# Tuning a minibinder against a ParB/Sulfiredoxin domain protein

The starting design was a 64-residue minibinder that laid two helices against a ParB/Sulfiredoxin domain-containing protein from Bacillota.

Target sequence: MKIEKIDINLLNSSEYNPRKDLKPEYIEYKKIKRSIEEFGYVDPLIVNKDMTVIGGNQRLKVLKELDYKKVDCVLLDLDKTKEKALNIALNKIEGE

Starting binder: SMALYKSLRKVLRQITKLQQMALKVPKGSKVWIMLQRMIKKKERIFDIILSMIPEELKEEEANN

The two are predicted to dock like this:
Amino acid sequence: MKIEKIDINLLNSSEYNPRKDLKPEYIEYKKIKRSIEEFGYVDPLIVNKDMTVIGGNQRLKVLKELDYKKVDCVLLDLDKTKEKALNIALNKIEGE
Amino acid sequence: SMALYKSLRKVLRQITKLQQMALKVPKGSKVWIMLQRMIKKKERIFDIILSMIPEELKEEEANN
């Protein structure tokens, strides 16, 4: 796997995106925006070779609203079973 | 299990940080080569952890 800058419009966030209604007035949105402004987008998005966004879908939405044209991505080469497992690990860490 | 998911996330972040460090040094330098070896070692760990999470168990948990 390696890090590449990818045109933000090539990234697909379809069926693995559990929070579609992230609006700017929401506290979660403001936290993401502040994190980007302070620590930046130095944490790359996690993307599979077919451009499916595995992790960072909420961050992607905020980056698009901030008019970013290219974003740093870690490109992986996973089959769909492993892609789904990683998506859960990156987006569903709750409890404990 | 949550422990496997947490470990997977942690290892991926470690790999990502090592790759970012590698971008800051000349390709093919001694430091760059050492970073690639560390990345490969952690990629093997990442693959092992990822293989321990079967698709069926993930869908069962997601459908709660």
């Amino acid at each position: 796997m390696k890090i590449e800058k990818i045109d933000i419009n090539l990234l697909n966030s379809s069926e693995y995106n559990p929070r579609k209604d992230l609006k700017p007035e929401y506290i979660e949105y403001k936290k993401i925006k502040r994190s980007i402004e302070e620590f930046g987008y130095v944490d790359p998005l996690i993307v599979n070779k077919d451009m499916t966004v595995i992790g960072g879908n909420q961050r992607l939405k905020v980056l698009k609203e901030l008019d970013y044209k290219k974003v740093d991505c870690v490109l992986l080469d996973l089959d769909k079973t492993k892609e789904k497992a990683l998506n859960i690990a990156l987006n569903k860490i709750e409890g404990e | 299990s949550m422990a496997l998911y947490k470990s997977l996330r942690k290892v991926l972040r470690q790999i990502t940080k090592l790759q970012q460090m590698a971008l800051k040094v000349p390709k093919g330098s001694k430091v760059w080569i050492m970073l690639q070896r560390m990345i490969k070692k952690k990629e093997r760990i990442f693959d092992i952890i990822l293989s321990m999470i079967p698709e069926e168990l993930k869908e069962e948990e997601a459908n709660n």

Along the binder's first helix, Met2, Tyr5, Lys6, Leu8 and Arg9 met the target between Leu86 and Ile93. Binder Leu12 sat among target Met1, Ile46, Leu86 and Leu90, while Ile15, Thr16, Gln19 and Gln20 continued over the target's N-terminus and its neighbors. From the second helix, Glu43 and Phe46 reached target Met1, and Leu50 and Ile53 rested on the target helix bearing Lys82 and Ala85.

All structures and binding outcomes here were computed, with no experiment behind them. Each candidate was compared with its parent, the best design up to that point, and every mutation was in the binder.

## Lysine in place of Val31

The candidate with lysine in place of Val31 showed essentially unchanged predicted binding. Neither side chain at this second-helix position held a steady contact with the target, and the parent stayed.

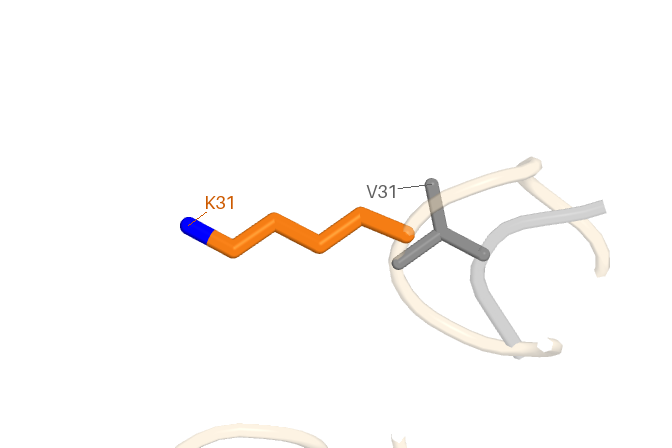
Lysine (orange, new) in place of Val31 (gray, old), with no target residue (blue in other close-ups) near enough to draw. In every panel, a dashed line is a polar contact in that particular model; the description keeps to bonds found in a majority of the models.

## Isoleucine in place of Leu12, phenylalanine in place of Glu43

With isoleucine at 12 and phenylalanine at 43, predicted affinity was lower than the parent's. The candidate could not be placed reliably, so its contacts were unknown. Isoleucine branches closer to the backbone, and phenylalanine cannot make Glu43's hydrogen bond to the backbone of target Met1. Either could have contributed.

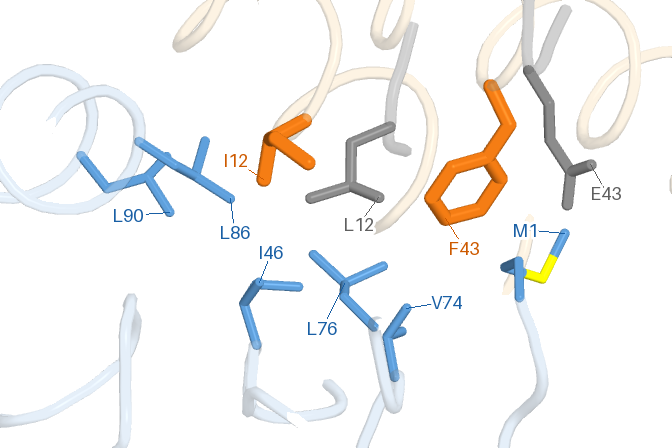
Isoleucine in place of Leu12 and phenylalanine in place of Glu43, with target Met1, Ile46, Leu86 and Leu90.

## Lysine in place of Leu12, arginine in place of Glu43

Lysine at 12 with arginine at 43 was flagged as probably far looser than the parent. No dependable binding arrangement emerged. Putting positive charges beside a largely hydrophobic patch was plausibly costly, though the two mutations could not be judged separately.

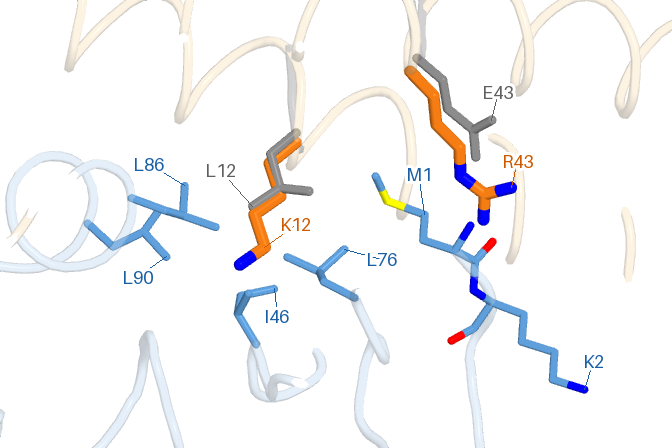
Lysine in place of Leu12 and arginine in place of Glu43, overlaid on the parent's pose near target Met1, Lys2, Ile46 and Leu86.

## Leucine in place of Gln19

Leucine in place of Gln19 seemed to help predicted binding greatly. Glutamine had lain against target Met1, Lys2 and Ile3, hydrogen-bonding to the Met1 backbone. Leucine gave up that bond, kept those neighbors and added target Val74.

Nearby, binder Leu23 now touched target Ile3, and binder Gln20 traded its hydrogen bond to the backbone of target Val42 for contact with Pro44. Covering this nonpolar surface apparently outweighed the lost bonds. The candidate became the parent.

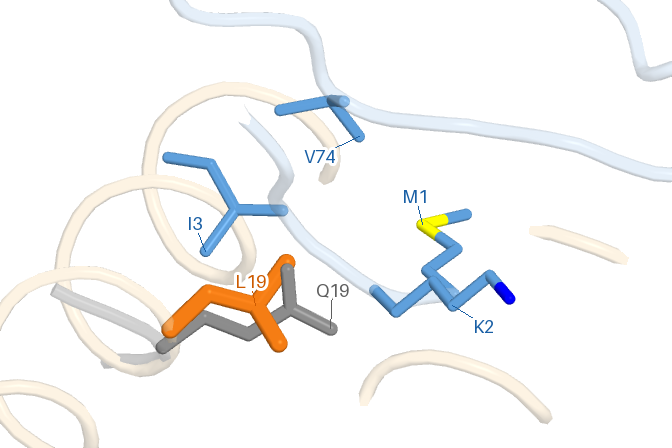
Leucine in place of Gln19, with target Met1, Lys2, Ile3 and Val74.

## Glutamine in place of Leu23

Glutamine in place of Leu23 appeared inconsequential for predicted binding. Both side chains leaned on target Ile3, suggesting that this end of the first helix's footprint tolerated a polar group. The Leu19 design remained the parent.

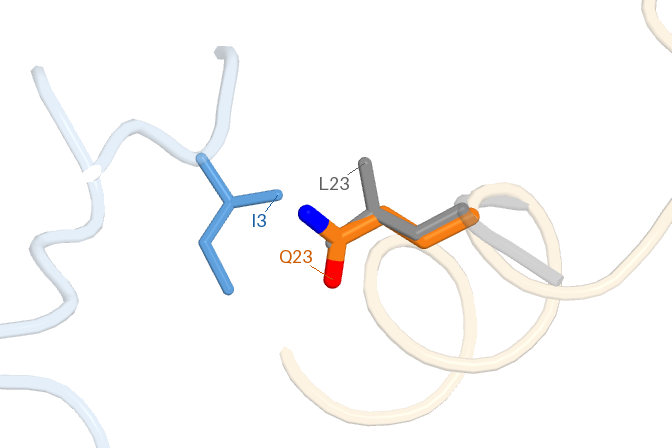
Glutamine in place of Leu23, with target Ile3.

## Threonine in place of Phe46 and Ile53

The candidate with threonine at both 46 and 53 showed sharply reduced predicted binding. Phe46 had covered target Met1 and Leu86, whereas threonine only grazed Met1. Position 53 lost its hold on target Ala85. The smaller, more polar side chains probably left the second helix underpacked, with each mutation's share unknown.

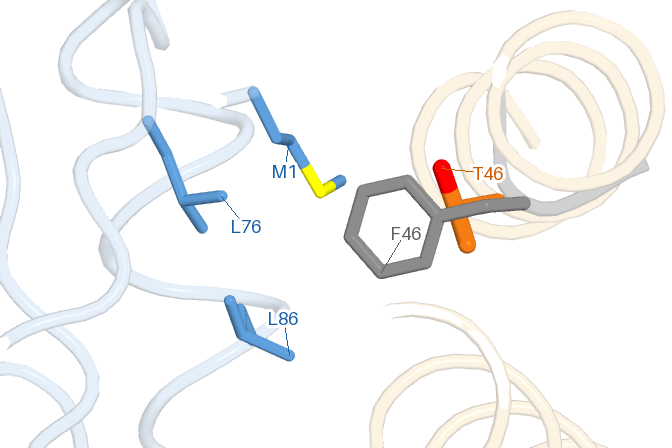
Threonine in place of Phe46, with target Met1, Leu76 and Leu86.

## Glutamate in place of Tyr5

With glutamate in place of Tyr5, predicted affinity was similar, and the parent stayed. Tyrosine had spread across target Ile88, Ala89, Lys92 and Ile93. Glutamate kept Ala89 and formed a salt bridge with Lys92, which may have offset the lost packing.

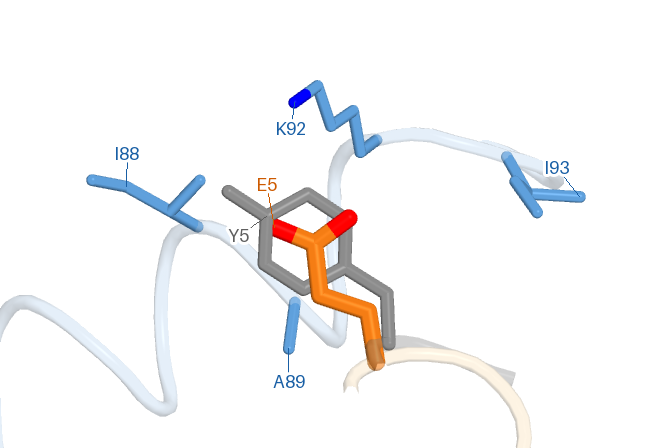
Glutamate in place of Tyr5, with target Ile88, Ala89, Lys92 and Ile93.

## Phenylalanine in place of Tyr5

Phenylalanine in place of Tyr5 was predicted to be about indistinguishable from the parent and was not kept. The ring still met target Ala89, Lys92 and Ile93, though no longer Ile88. Tyrosine's hydroxyl apparently added little.

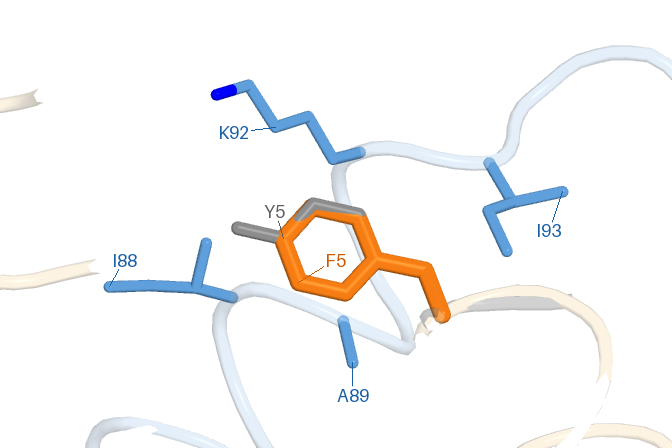
Phenylalanine in place of Tyr5, with target Ile88, Ala89, Lys92 and Ile93.

## Aspartate in place of Phe46

Aspartate in place of Phe46 seemed to hurt predicted binding badly. The binder's placement became uncertain, leaving no new contacts to inspect. A short, charged side chain that prefers water was probably a poor substitute for a ring against target Met1 and Leu86.

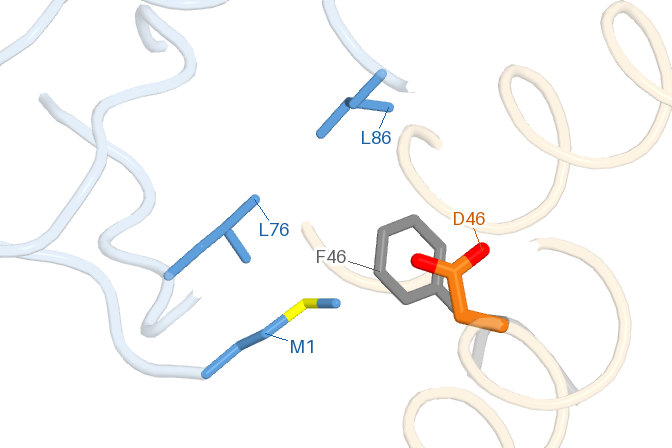
Aspartate in place of Phe46, overlaid on the parent's pose near target Met1, Leu76 and Leu86.

## Methionine in place of Ile15

Methionine in place of Ile15 appeared unfavorable to predicted binding. Both residues touched target Met1, but binder Leu12 lost its own contact there, and binder Leu19 lost target Val74. The longer chain may have disturbed its neighbors on the first helix.

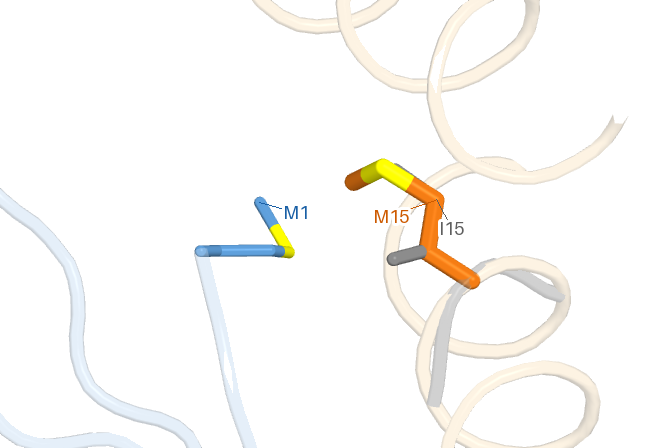
Methionine in place of Ile15, with target Met1.

## Tryptophan in place of Thr16

The candidate with tryptophan in place of Thr16 showed much weaker predicted binding. Tryptophan retained threonine's contacts with target Pro44 and Val74 and added Ile3, Tyr41 and Asp43. However, binder Tyr5, Leu12 and Leu19 parted from target Ile88, Leu90 and Val74, respectively. The bulky ring may have gained local contact at the expense of the whole helix's fit.

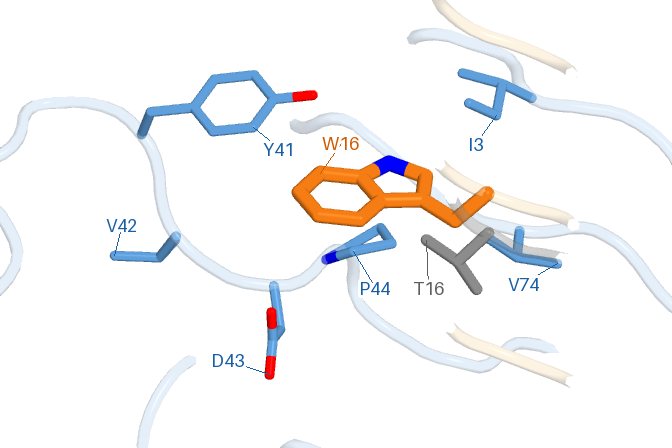
Tryptophan in place of Thr16, with target Ile3, Tyr41, Asp43, Pro44 and Val74.

## Leucine in place of Phe46

With leucine in place of Phe46, predicted affinity was lower. Leucine lost target Leu86 and only brushed Met1, and a new salt bridge from binder Asp47 to target Lys82 did not make up the difference. The position seemed to need a ring's reach as well as nonpolar character.

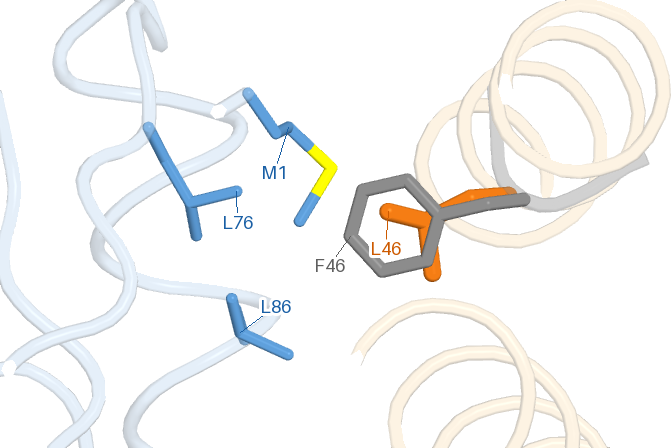
Leucine in place of Phe46, with target Met1, Leu76 and Leu86.

## Arginine in place of Leu12, glutamine in place of Glu43

Arginine at 12 with glutamine at 43 was predicted to be far looser than the parent, with no trustworthy placement. Leu12 had nestled against target Met1, Ile46 and Leu90, an unlikely home for a charge. Still, the mutation at 43, beside target Met1, could also have mattered.

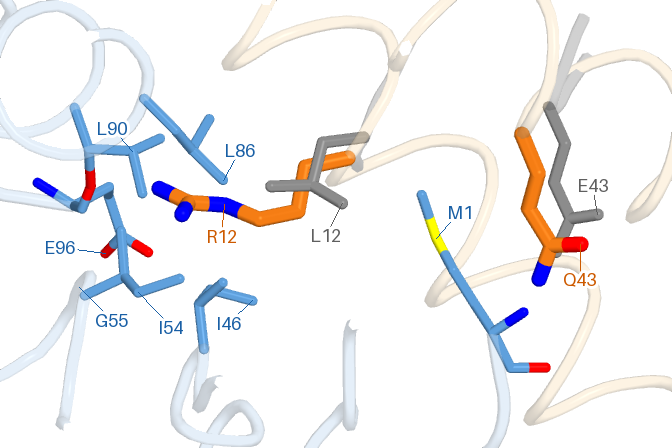
Arginine in place of Leu12 and glutamine in place of Glu43, overlaid on the parent's pose near target Met1, Ile46, Leu86 and Leu90.

## Phenylalanine in place of Leu8

Phenylalanine in place of Leu8 seemed to do great harm to predicted binding. The ring kept target Leu86 and added Ala89, but binder Met2, Tyr5 and Arg9 lost target Ile93, Ile88 and Leu90, respectively. Extra bulk perhaps nudged the start of the helix away.

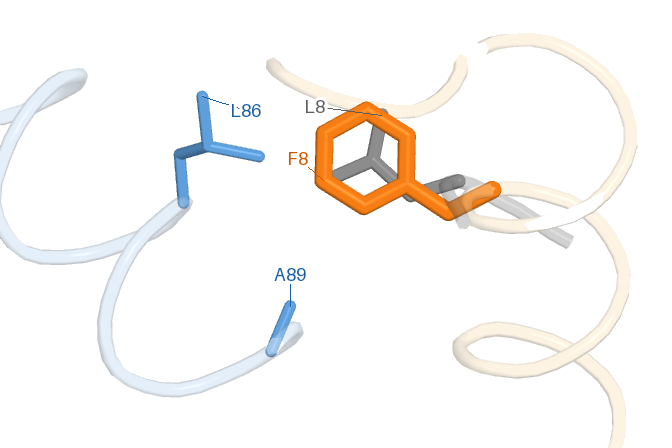
Phenylalanine in place of Leu8, with target Leu86 and Ala89.

## Arginine in place of Lys58

Arginine in place of Lys58 appeared to make no real difference to predicted binding. It preserved the charge late in the second helix, and neither residue steadily engaged the target. The Leu19 design was still the parent.

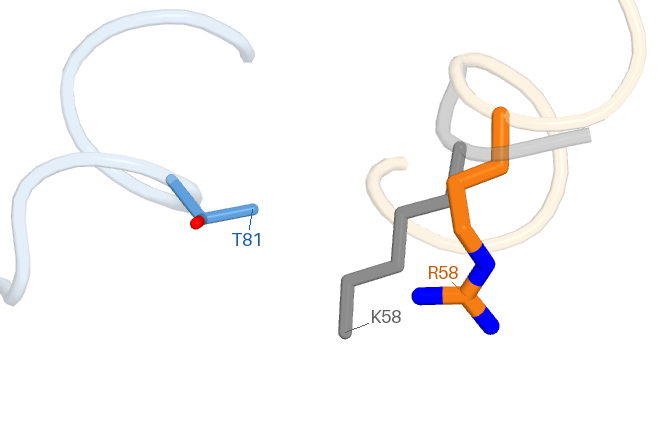
Arginine in place of Lys58, with target Thr81.

## Glutamine in place of Leu23, glutamate in place of Pro54

The candidate with glutamine at 23 and glutamate at 54 showed greatly improved predicted binding. Position 23 stayed against target Ile3. Pro54 had touched target Thr81 and Ala85, while glutamate kept Thr81 and formed a salt bridge with Lys82, despite the target's negatively charged Asp79 nearby. Farther off, binder Lys6 gained a salt bridge with target Glu94.

Because Gln23 alone had changed little in the same parent, Glu54 was the likely driver, though it was never tried alone. Removing proline may also have steadied the second helix. Both mutations passed into the new parent.

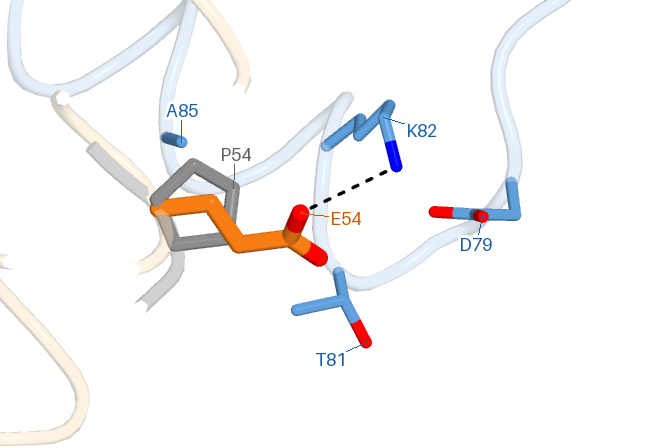
Glutamate in place of Pro54, with target Asp79, Thr81, Lys82 and Ala85.

## Tyrosine in place of Phe46

With tyrosine in place of Phe46, predicted affinity was similar, and the parent stayed. Phenylalanine had contacted target Met1, Leu76 and Leu86, while tyrosine kept only Met1. Those contacts did not explain the tolerance, but retaining an aromatic ring may have been enough.

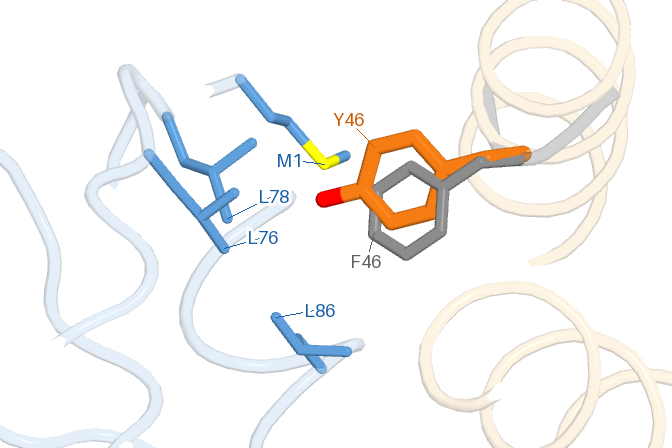
Tyrosine in place of Phe46, with target Met1, Leu76, Leu78 and Leu86.

## Arginine in place of Lys6, glutamine in place of Arg9

Arginine at 6 with glutamine at 9 was predicted to bind much like the parent and was not kept. Position 6 exchanged its salt bridge with target Glu94 for packing against Ile93. Arg9 had hydrogen-bonded to the target backbone at Ala89 and Lys92, whereas glutamine did so at Ala89 and Leu90 and also rested against Leu90. These trades may have roughly balanced.

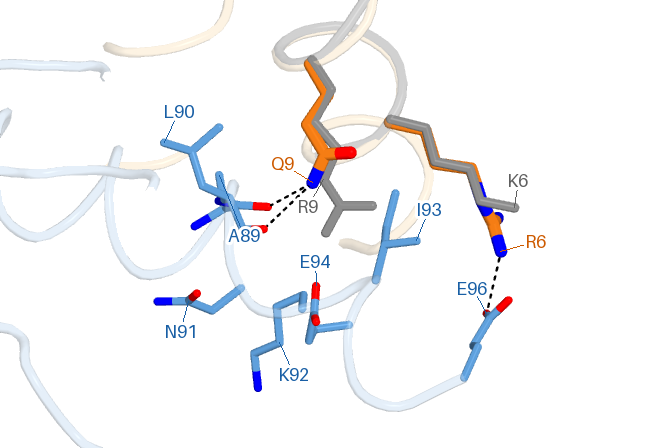
Arginine in place of Lys6 and glutamine in place of Arg9, with target Ala89, Leu90, Lys92, Ile93 and Glu94.

## The resulting design

The best design carried leucine in place of Gln19, glutamine in place of Leu23 and glutamate in place of Pro54. It was predicted to bind far better than the start, with a confidently modelled interface.

Final binder: SMALYKSLRKVLRQITKLLQMAQKVPKGSKVWIMLQRMIKKKERIFDIILSMIEEELKEEEANN

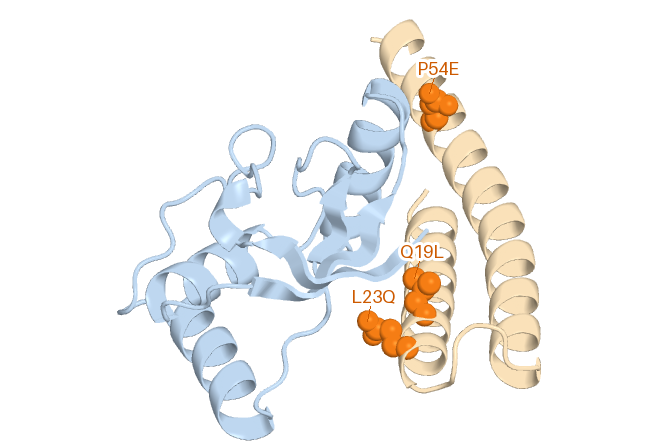
The final complex, with the target pale blue, the binder pale orange and side chains that differ from the start as orange spheres.

## What this target wanted

The predictions favored a closely fitted hydrophobic core over target Met1, Ile3, Ile46, Val74 and Leu86. On the binder, that meant leucine at 19, isoleucine over methionine at 15, and phenylalanine or tyrosine at 46. They also favored keeping nonpolar Leu12 and hydrogen-bonding Glu43, although these were only ever changed together.

Toward the edges, they favored glutamate at binder position 54, within reach of target Lys82. Binder positions 5, 6, 9, 23, 31 and 58 tolerated the substitutions tried.

They argued against introducing charges into the core, shrinking the side chain at 46, or putting large rings at 8 and 16, where extra local contact came with losses elsewhere along the helix.